The target is a DUF3263 domain-containing protein from Rhodococcus kyotonensis.

Target sequence: MSGDAGEWVVVMVGDERRDCQRMDAEMTSADVDRAMVDYLLRWVNSGGGPAAEIVDRFGLSAWAFHRRVLEILDDRPDWAIGELGLSPVMLARMKAVAGRRVWLST

Starting minibinder sequence: SEDEKELLSFIRSLSDENFTKFMAAMSNPDKEKGRREFVKLAKEVGLPNPEETFKKFKPAFKRVRKRIKNR

Predicted complex (target, then binder):
Amino acid sequence: MSGDAGEWVVVMVGDERRDCQRMDAEMTSADVDRAMVDYLLRWVNSGGGPAAEIVDRFGLSAWAFHRRVLEILDDRPDWAIGELGLSPVMLARMKAVAGRRVWLST
Amino acid sequence: SEDEKELLSFIRSLSDENFTKFMAAMSNPDKEKGRREFVKLAKEVGLPNPEETFKKFKPAFKRVRKRIKNR
Repeated sequence: MSGDAGEWVVVMVGDERRDCQRMDAEMTSADVDRAMVDYLLRWVNSGGGPAAEIVDRFGLSAWAFHRRVLEILDDRPDWAIGELGLSPVMLARMKAVAGRRVWLST
Repeated sequence: SEDEKELLSFIRSLSDENFTKFMAAMSNPDKEKGRREFVKLAKEVGLPNPEETFKKFKPAFKRVRKRIKNR
């Protein structure tokens, strides 16, 4: 019965999920999440952003960045549509781009 | 492995929509249904010998997915 959360992440990268630590900093985390999703949106037609720039801006490898964006979009689709203004079609496309980039970065 | 390289090359070549279909097929809990969905996708994108390719790609897919999970 359990295990339904993050189903797309399980399809793309397996059934293990990174622990999310939730302290009192939800607003700061949401700002970072927004910046990461906005960045991928800029690169969606190119299959994801350049690894060197991602390291420079976010301190993450391309693999970690795209995995994190996939998790954000899979966990909070209503936020992405309502707060970021993504259409459902674009949301699905961004998840595919992020997921494929994880696979291609192995 | 050469099978993993071929799998990743195929994944690279897919449209975003077809990548989603491919992942759903290869991760289907019902292996026979997943095989049929893969063969359908393979025919749509012009991949030769879909049944033979599935036999090669399924084990490679599992190995790469495990590597991703363990990273």

All structures and effects here are computed, not measured, with each effect judged by comparing predicted interfaces.

In the starting binder, L8 rests against target W103 and L104, while L14 hydrogen-bonds through the backbone to target R100. What do L8I and L14Y do?

Prediction: The variant scores far below the start, which remains the running best. It cannot be placed reliably on the target. A bulky tyrosine may distort the loop beside R100, but either change could be responsible.

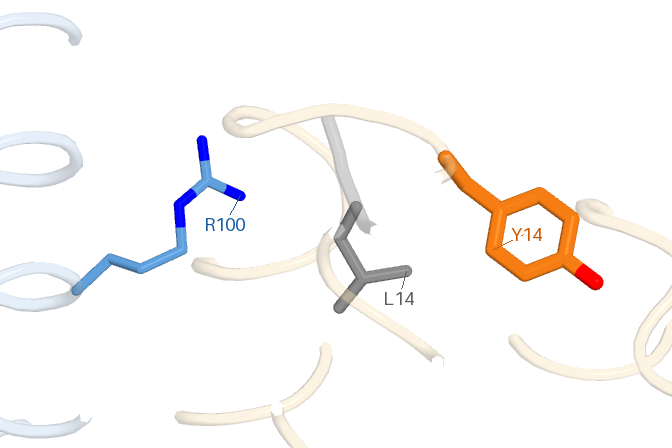
L14Y overlaid on the earlier pose near target R100, with the old side chain gray, the new one orange and the target blue. In every panel, a dashed line is a polar contact in that particular model; only those that persist from model to model count as bonds in the text.

Binder S15 also has a backbone hydrogen bond to target R100, and T20, in helix 2, touches target W8. How do S15E and T20E fare?

Prediction: The pair is predicted to destabilize the complex greatly. No dependable pose emerges. One possible cause is the cost of putting a charge against the largely nonpolar W8.

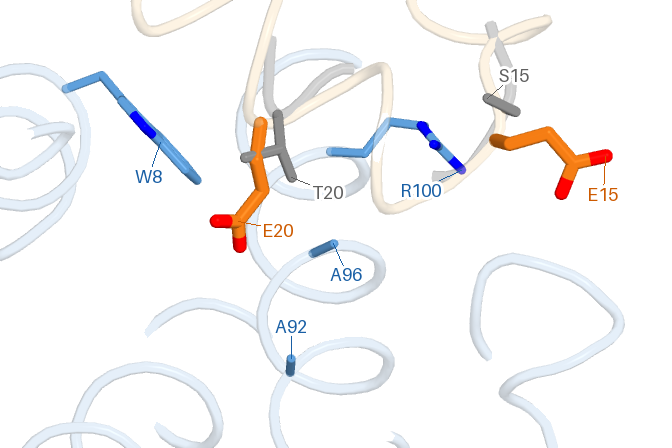
T20E and S15E with target W8, A92, A96 and R100.

Binder I11 sits against target R100, W103 and L104, with a backbone hydrogen bond to R100. I68, in helix 4, meets target V13, V102, W103 and T106. What follows from I11M and I68P?

Prediction: The design underperforms badly in silico, and its placement is uncertain. Proline lacks the amide hydrogen a helix needs and may disrupt helix 4, though methionine could also fit poorly.

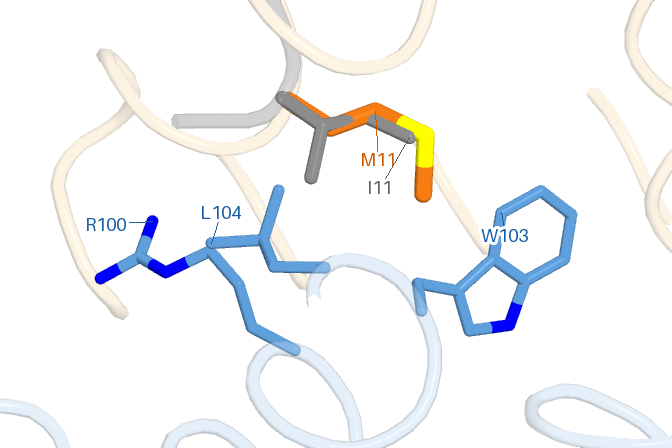
I11M overlaid on the earlier pose near target R100, W103 and L104.

Next to that same I68, binder K69 only grazes target V13 and E16. What about I68L with K69P?

Prediction: This round scores far below the running best. The binder shifts, L68 keeps only target W103 and T106, and P69 meets target W63 and R67. Binder R71 loses its hold on target W63 and S105, perhaps because proline bends the end of the helix.

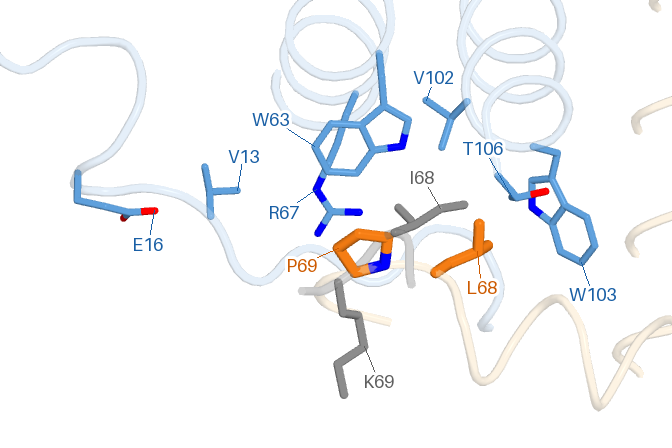
I68L and K69P with target residues including W63, R67, W103 and T106.

Binder R12 lies against target L104. The terminal R71 leans on target W63 and hydrogen-bonds to the backbone of target S105. Where do R12F and R71E lead?

Prediction: They lead to a large predicted destabilization, with no trustworthy pose. Glutamate cannot donate a hydrogen bond as arginine does, which may matter, but the effect of phenylalanine is not separable.

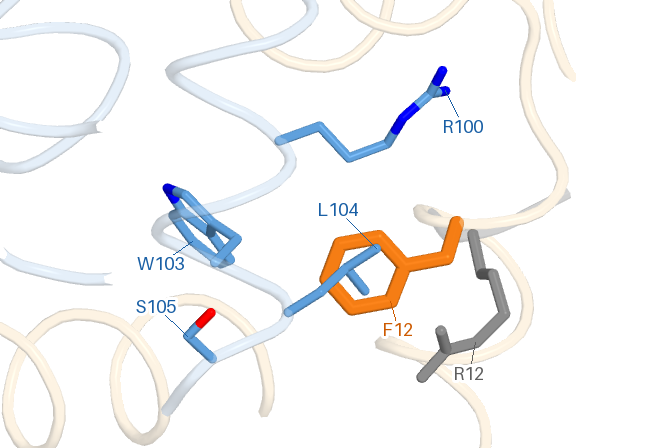
R12F overlaid on the earlier pose near target R100, W103, L104 and S105.

Binder D16 forms salt bridges with target R93 and R100, and F19 nestles among target M12, A96, G99 and R100. What happens with D16K and F19M?

Prediction: The variant falls far below the running best in silico and finds no convincing position. Lysine would probably be repelled by the arginines, and methionine may fill the site less well than a flat ring.

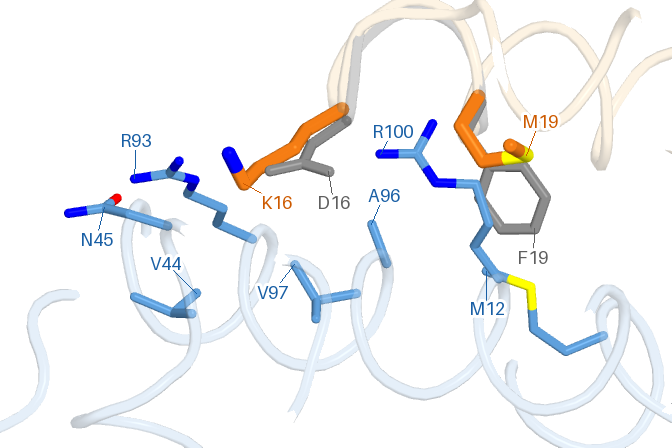
F19M and D16K overlaid on the earlier pose near target M12, R93, A96 and R100.

Binder A24 just brushes target V11, and R71 holds target W63 and S105. How do A24S and R71I compare?

Prediction: The pair plainly underperforms in silico. S24 makes no lasting contact, and binder I11 loses target L104. I71 still touches W63, but its side chain cannot hydrogen-bond to S105, a plausible part of the cost.

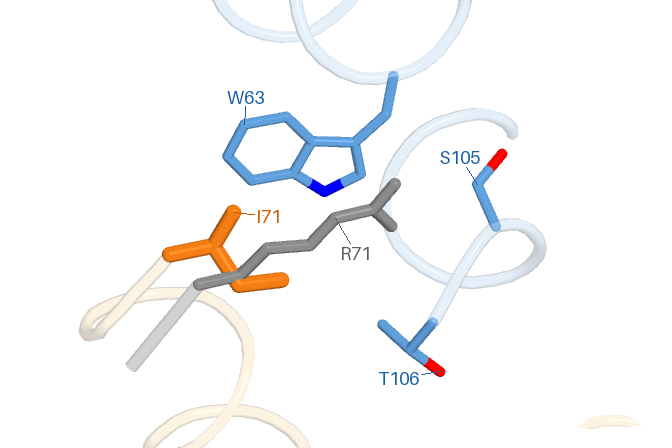
R71I with target W63, S105 and T106.

Binder I11 spans target R100, W103 and L104, while R65, in helix 4, touches target G14 and W103. What comes of I11L and R65N?

Prediction: Together they are predicted to destabilize the complex severely. L11 and N65 each retain only W103, and binder R71 loses its bond to target S105. Leucine matches isoleucine in size but branches differently, so shape may count here.

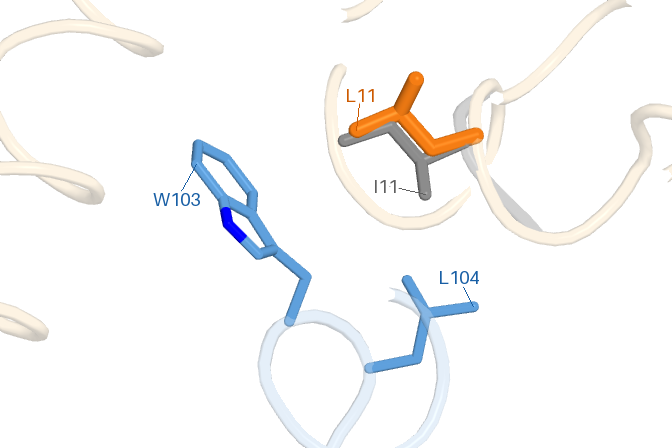
I11L near target W103 and L104, with the old binder overlaid on the new pose.

Take binder I11 again, with the same partners, and T20, beside target W8. What do I11V and T20I bring?

Prediction: The result scores far below the running best. V11 loses target W103 and the hydrogen bond to target R100. I20 adds target A96, and binder I68 gains a backbone bond to target R67, but these apparently cannot compensate.

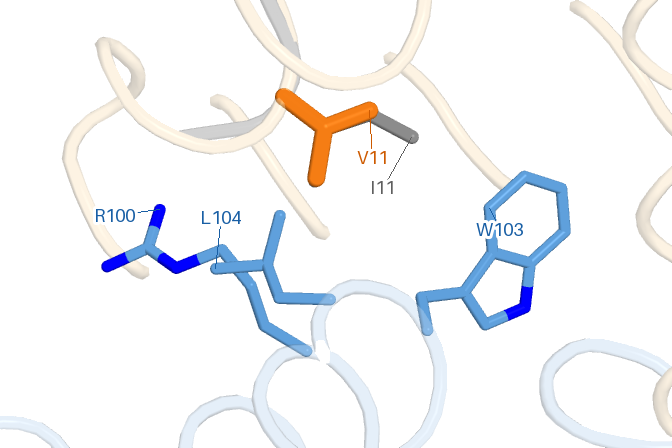
I11V with target R100, W103 and L104.

Binder S27 hydrogen-bonds to the backbone of target V11, and R65 touches target G14 and W103. What is the effect of S27R and R65L?

Prediction: The variant scores about level with the running best and is not carried forward. R27 has no persistent partner, while L65 keeps W103. Neither the serine's bond nor the charge at binder position 65 seems essential.

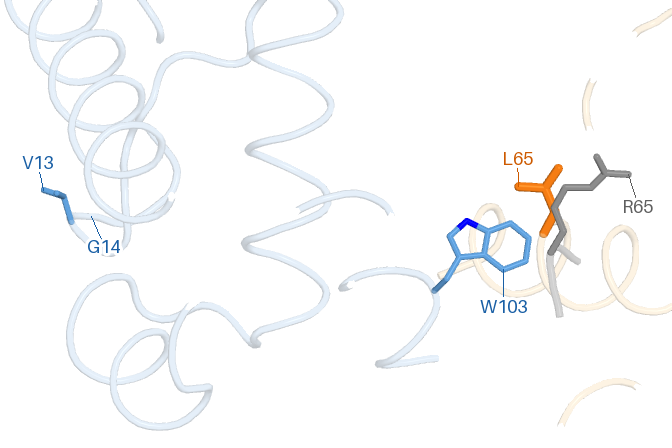
R65L with target V13, G14 and W103.

Binder L8 lies against target W103 and L104, and R71 against target W63 and S105. What if L8Y accompanies R71I?

Prediction: This design underperforms by a wide margin in silico. Y8 trades its contacts for a hydrogen bond to the target T106 backbone, and I71 keeps only W63. Helix 2 gains contact with target W8, but binder R65 and I68 lose target W103 and V102, respectively. Tyrosine may be too large here.

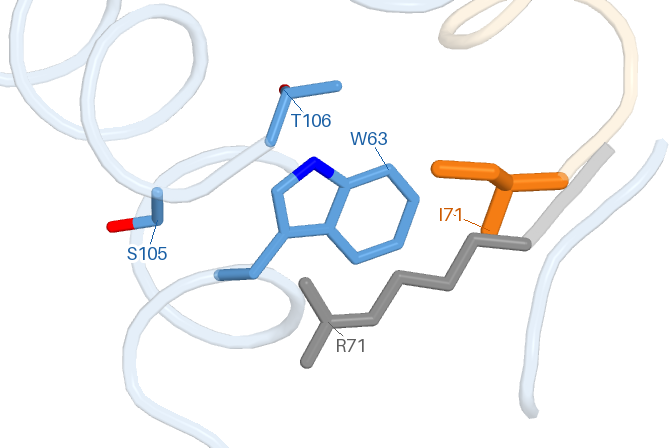
R71I beside target W63, S105 and T106.

Binder I68 meets target V13, V102, W103 and T106, and K69 skims target V13 and E16. How do I68V and K69N turn out?

Prediction: Predicted stability is essentially unchanged, and the start stays the running best. V68 keeps W103 and T106, N69 touches V13, and binder I11 loses target L104. Since this pair is tolerated, proline looks the likelier culprit in the earlier rounds at these positions.

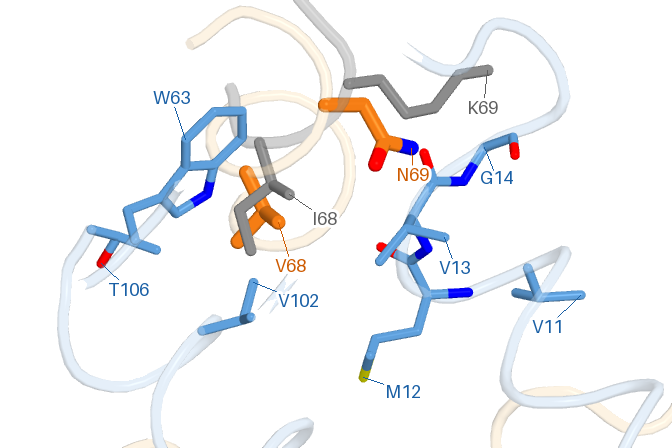
I68V and K69N with target residues including V13, V102 and T106.

Binder L8 contacts target W103 and L104, and T20 contacts target W8. What do L8N and T20Y yield?

Prediction: The pair outperforms the start in silico and becomes the running best. N8 hydrogen-bonds to W103 while still touching L104, and Y20 spreads across target A5, W8, A92 and A96. Either the new bond or the broader nonpolar contact could explain the gain.

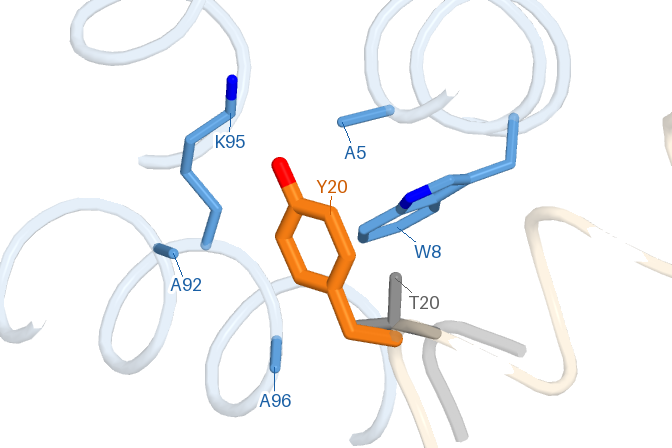
T20Y with target A5, W8, A92, K95 and A96.

Binder F19 now sits among target W8, A96, G99 and R100, and S27 touches W8. What happens with F19L and S27Y?

Prediction: The variant scores far below the running best, with no reliable pose. As with methionine earlier, losing the ring of F19 is a plausible cause, though neither replacement is tested alone.

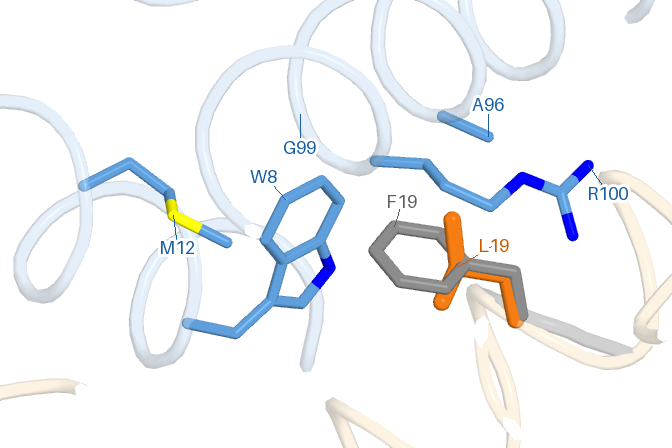
F19L overlaid on the earlier pose near target W8, M12, A96, G99 and R100.

In the binder loop after helix 2, N28 has no regular partner and P29 touches target E7. What do N28Q and P29E do?

Prediction: They make little difference in silico and are not kept. Q28 grazes target D4, and E29 loses E7, suggesting that this loop contributes little.

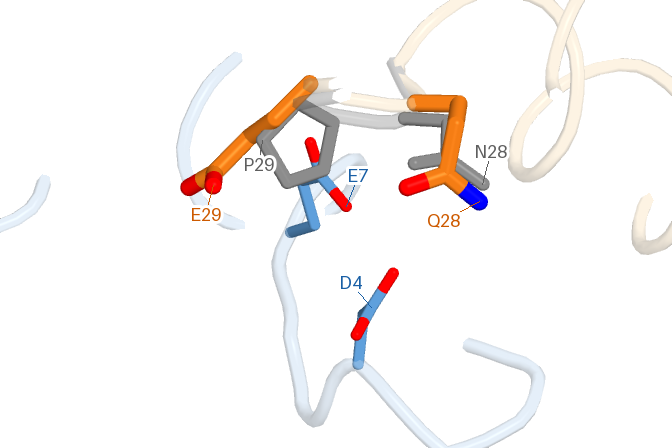
P29E and N28Q with target D4 and E7.

Binder L14 has its backbone bond to target R100, and M23 lies against target W8 and W103. How do L14Q and M23S fare?

Prediction: The complex is predicted to be heavily destabilized, and the binder's position is unresolved. Both changes replace nonpolar side chains with polar ones, and serine is probably too short to reach the tryptophans.

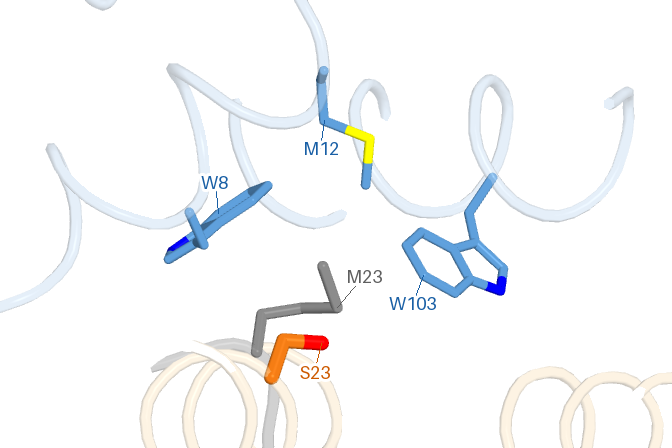
M23S overlaid on the earlier pose near target W8, M12 and W103.

Binder Y20 covers target A5, W8, A92 and A96, while S27 touches W8. What follows from Y20P and S27Y?

Prediction: This design scores above the running best and replaces it. P20 keeps W8 and A96, and Y27 lies on target V10 and V11. Binder F19, F61 and V64 gain target M12, V11 and T106, respectively. Proline may be tolerated because it comes early in its helix, while tyrosine likely extends the nonpolar interface. The success of Y27 here also points to F19L in the earlier loss.

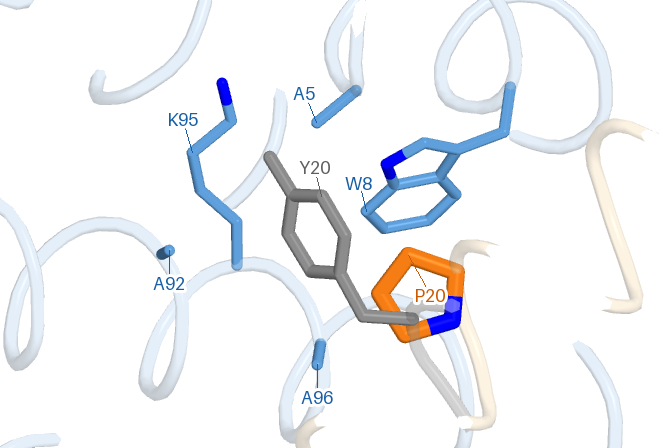
Y20P with target A5, W8, A92, K95 and A96.

Binder P20 now rests on target W8 and A96, and N28 has no stable contact. What about P20R with N28W?

Prediction: The pair underperforms sharply in silico. The pose moves, R20 hardly reaches W8, and W28 only brushes target D4 and A5. Binder F19 and V64 lose target M12 and T106. Like glutamate before it, arginine may be ill suited to this nonpolar patch.

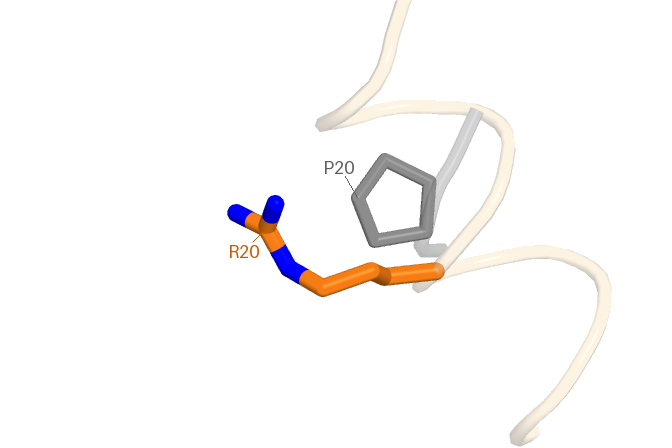
P20R, with the old binder overlaid on the new pose and no target residue near enough to draw.

Binder N8 hydrogen-bonds to target W103 and touches target L104, and Y27 covers target V10 and V11. What do N8L and Y27S, both returns to starting residues, produce?

Prediction: The variant scores far below the running best. L8 touches only W103, and S27 only V11. Binder R65 gains W103, but I11, F61 and I68 lose target L104, V11 and M12, respectively. P20 alone is thus not enough, and N8, Y27 or both appear to matter.

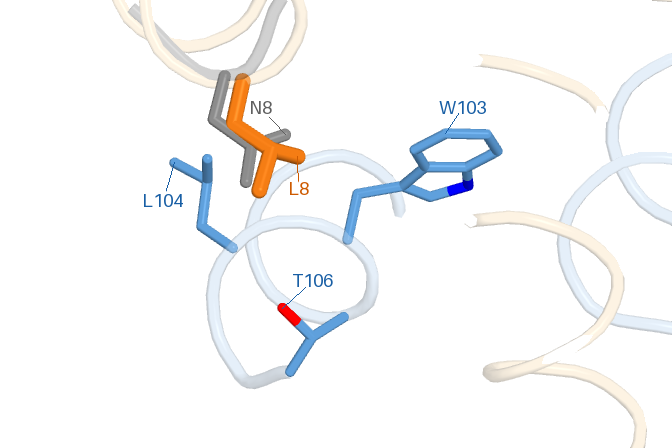
N8L with target W103, L104 and T106.

The best design overall carries L8N, T20P and S27Y. It outperforms the start in silico, and its interface is predicted with confidence.

Final sequence: SEDEKELNSFIRSLSDENFPKFMAAMYNPDKEKGRREFVKLAKEVGLPNPEETFKKFKPAFKRVRKRIKNR

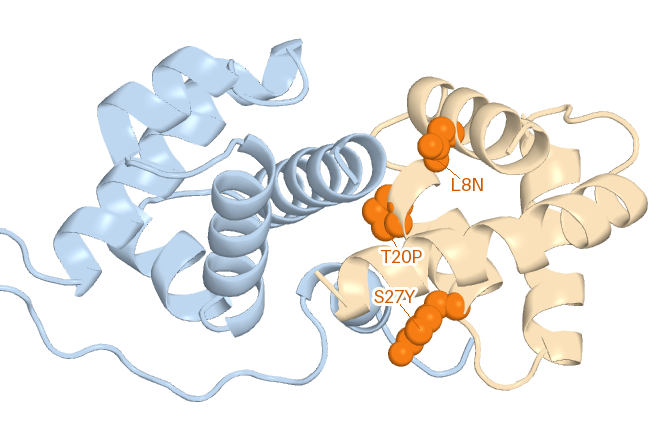
The final complex, target pale blue and binder pale orange, with changed side chains as orange spheres.

What does this target want from a binder? The predictions favor nonpolar side chains around target W103, supplied by binder I11, M23, F61, V64 and I68, with N8 adding a hydrogen bond. They favor an acidic D16 facing target R93 and R100, and an intact L14 and S15 loop for backbone bonds to R100. Along binder helix 2, they favor an aromatic F19, an uncharged proline or tyrosine at position 20 against target W8 and A96, and Y27 over target V10 and V11. Binder R71 appears useful for reaching target W63 and the S105 backbone.

Because the changes come in pairs, individual blame is tentative. Still, the predictions argue against replacing binder I11 or F19 even with similar residues, reversing the charge of D16, shrinking M23, putting a charge at position 20, or placing proline late in helix 4.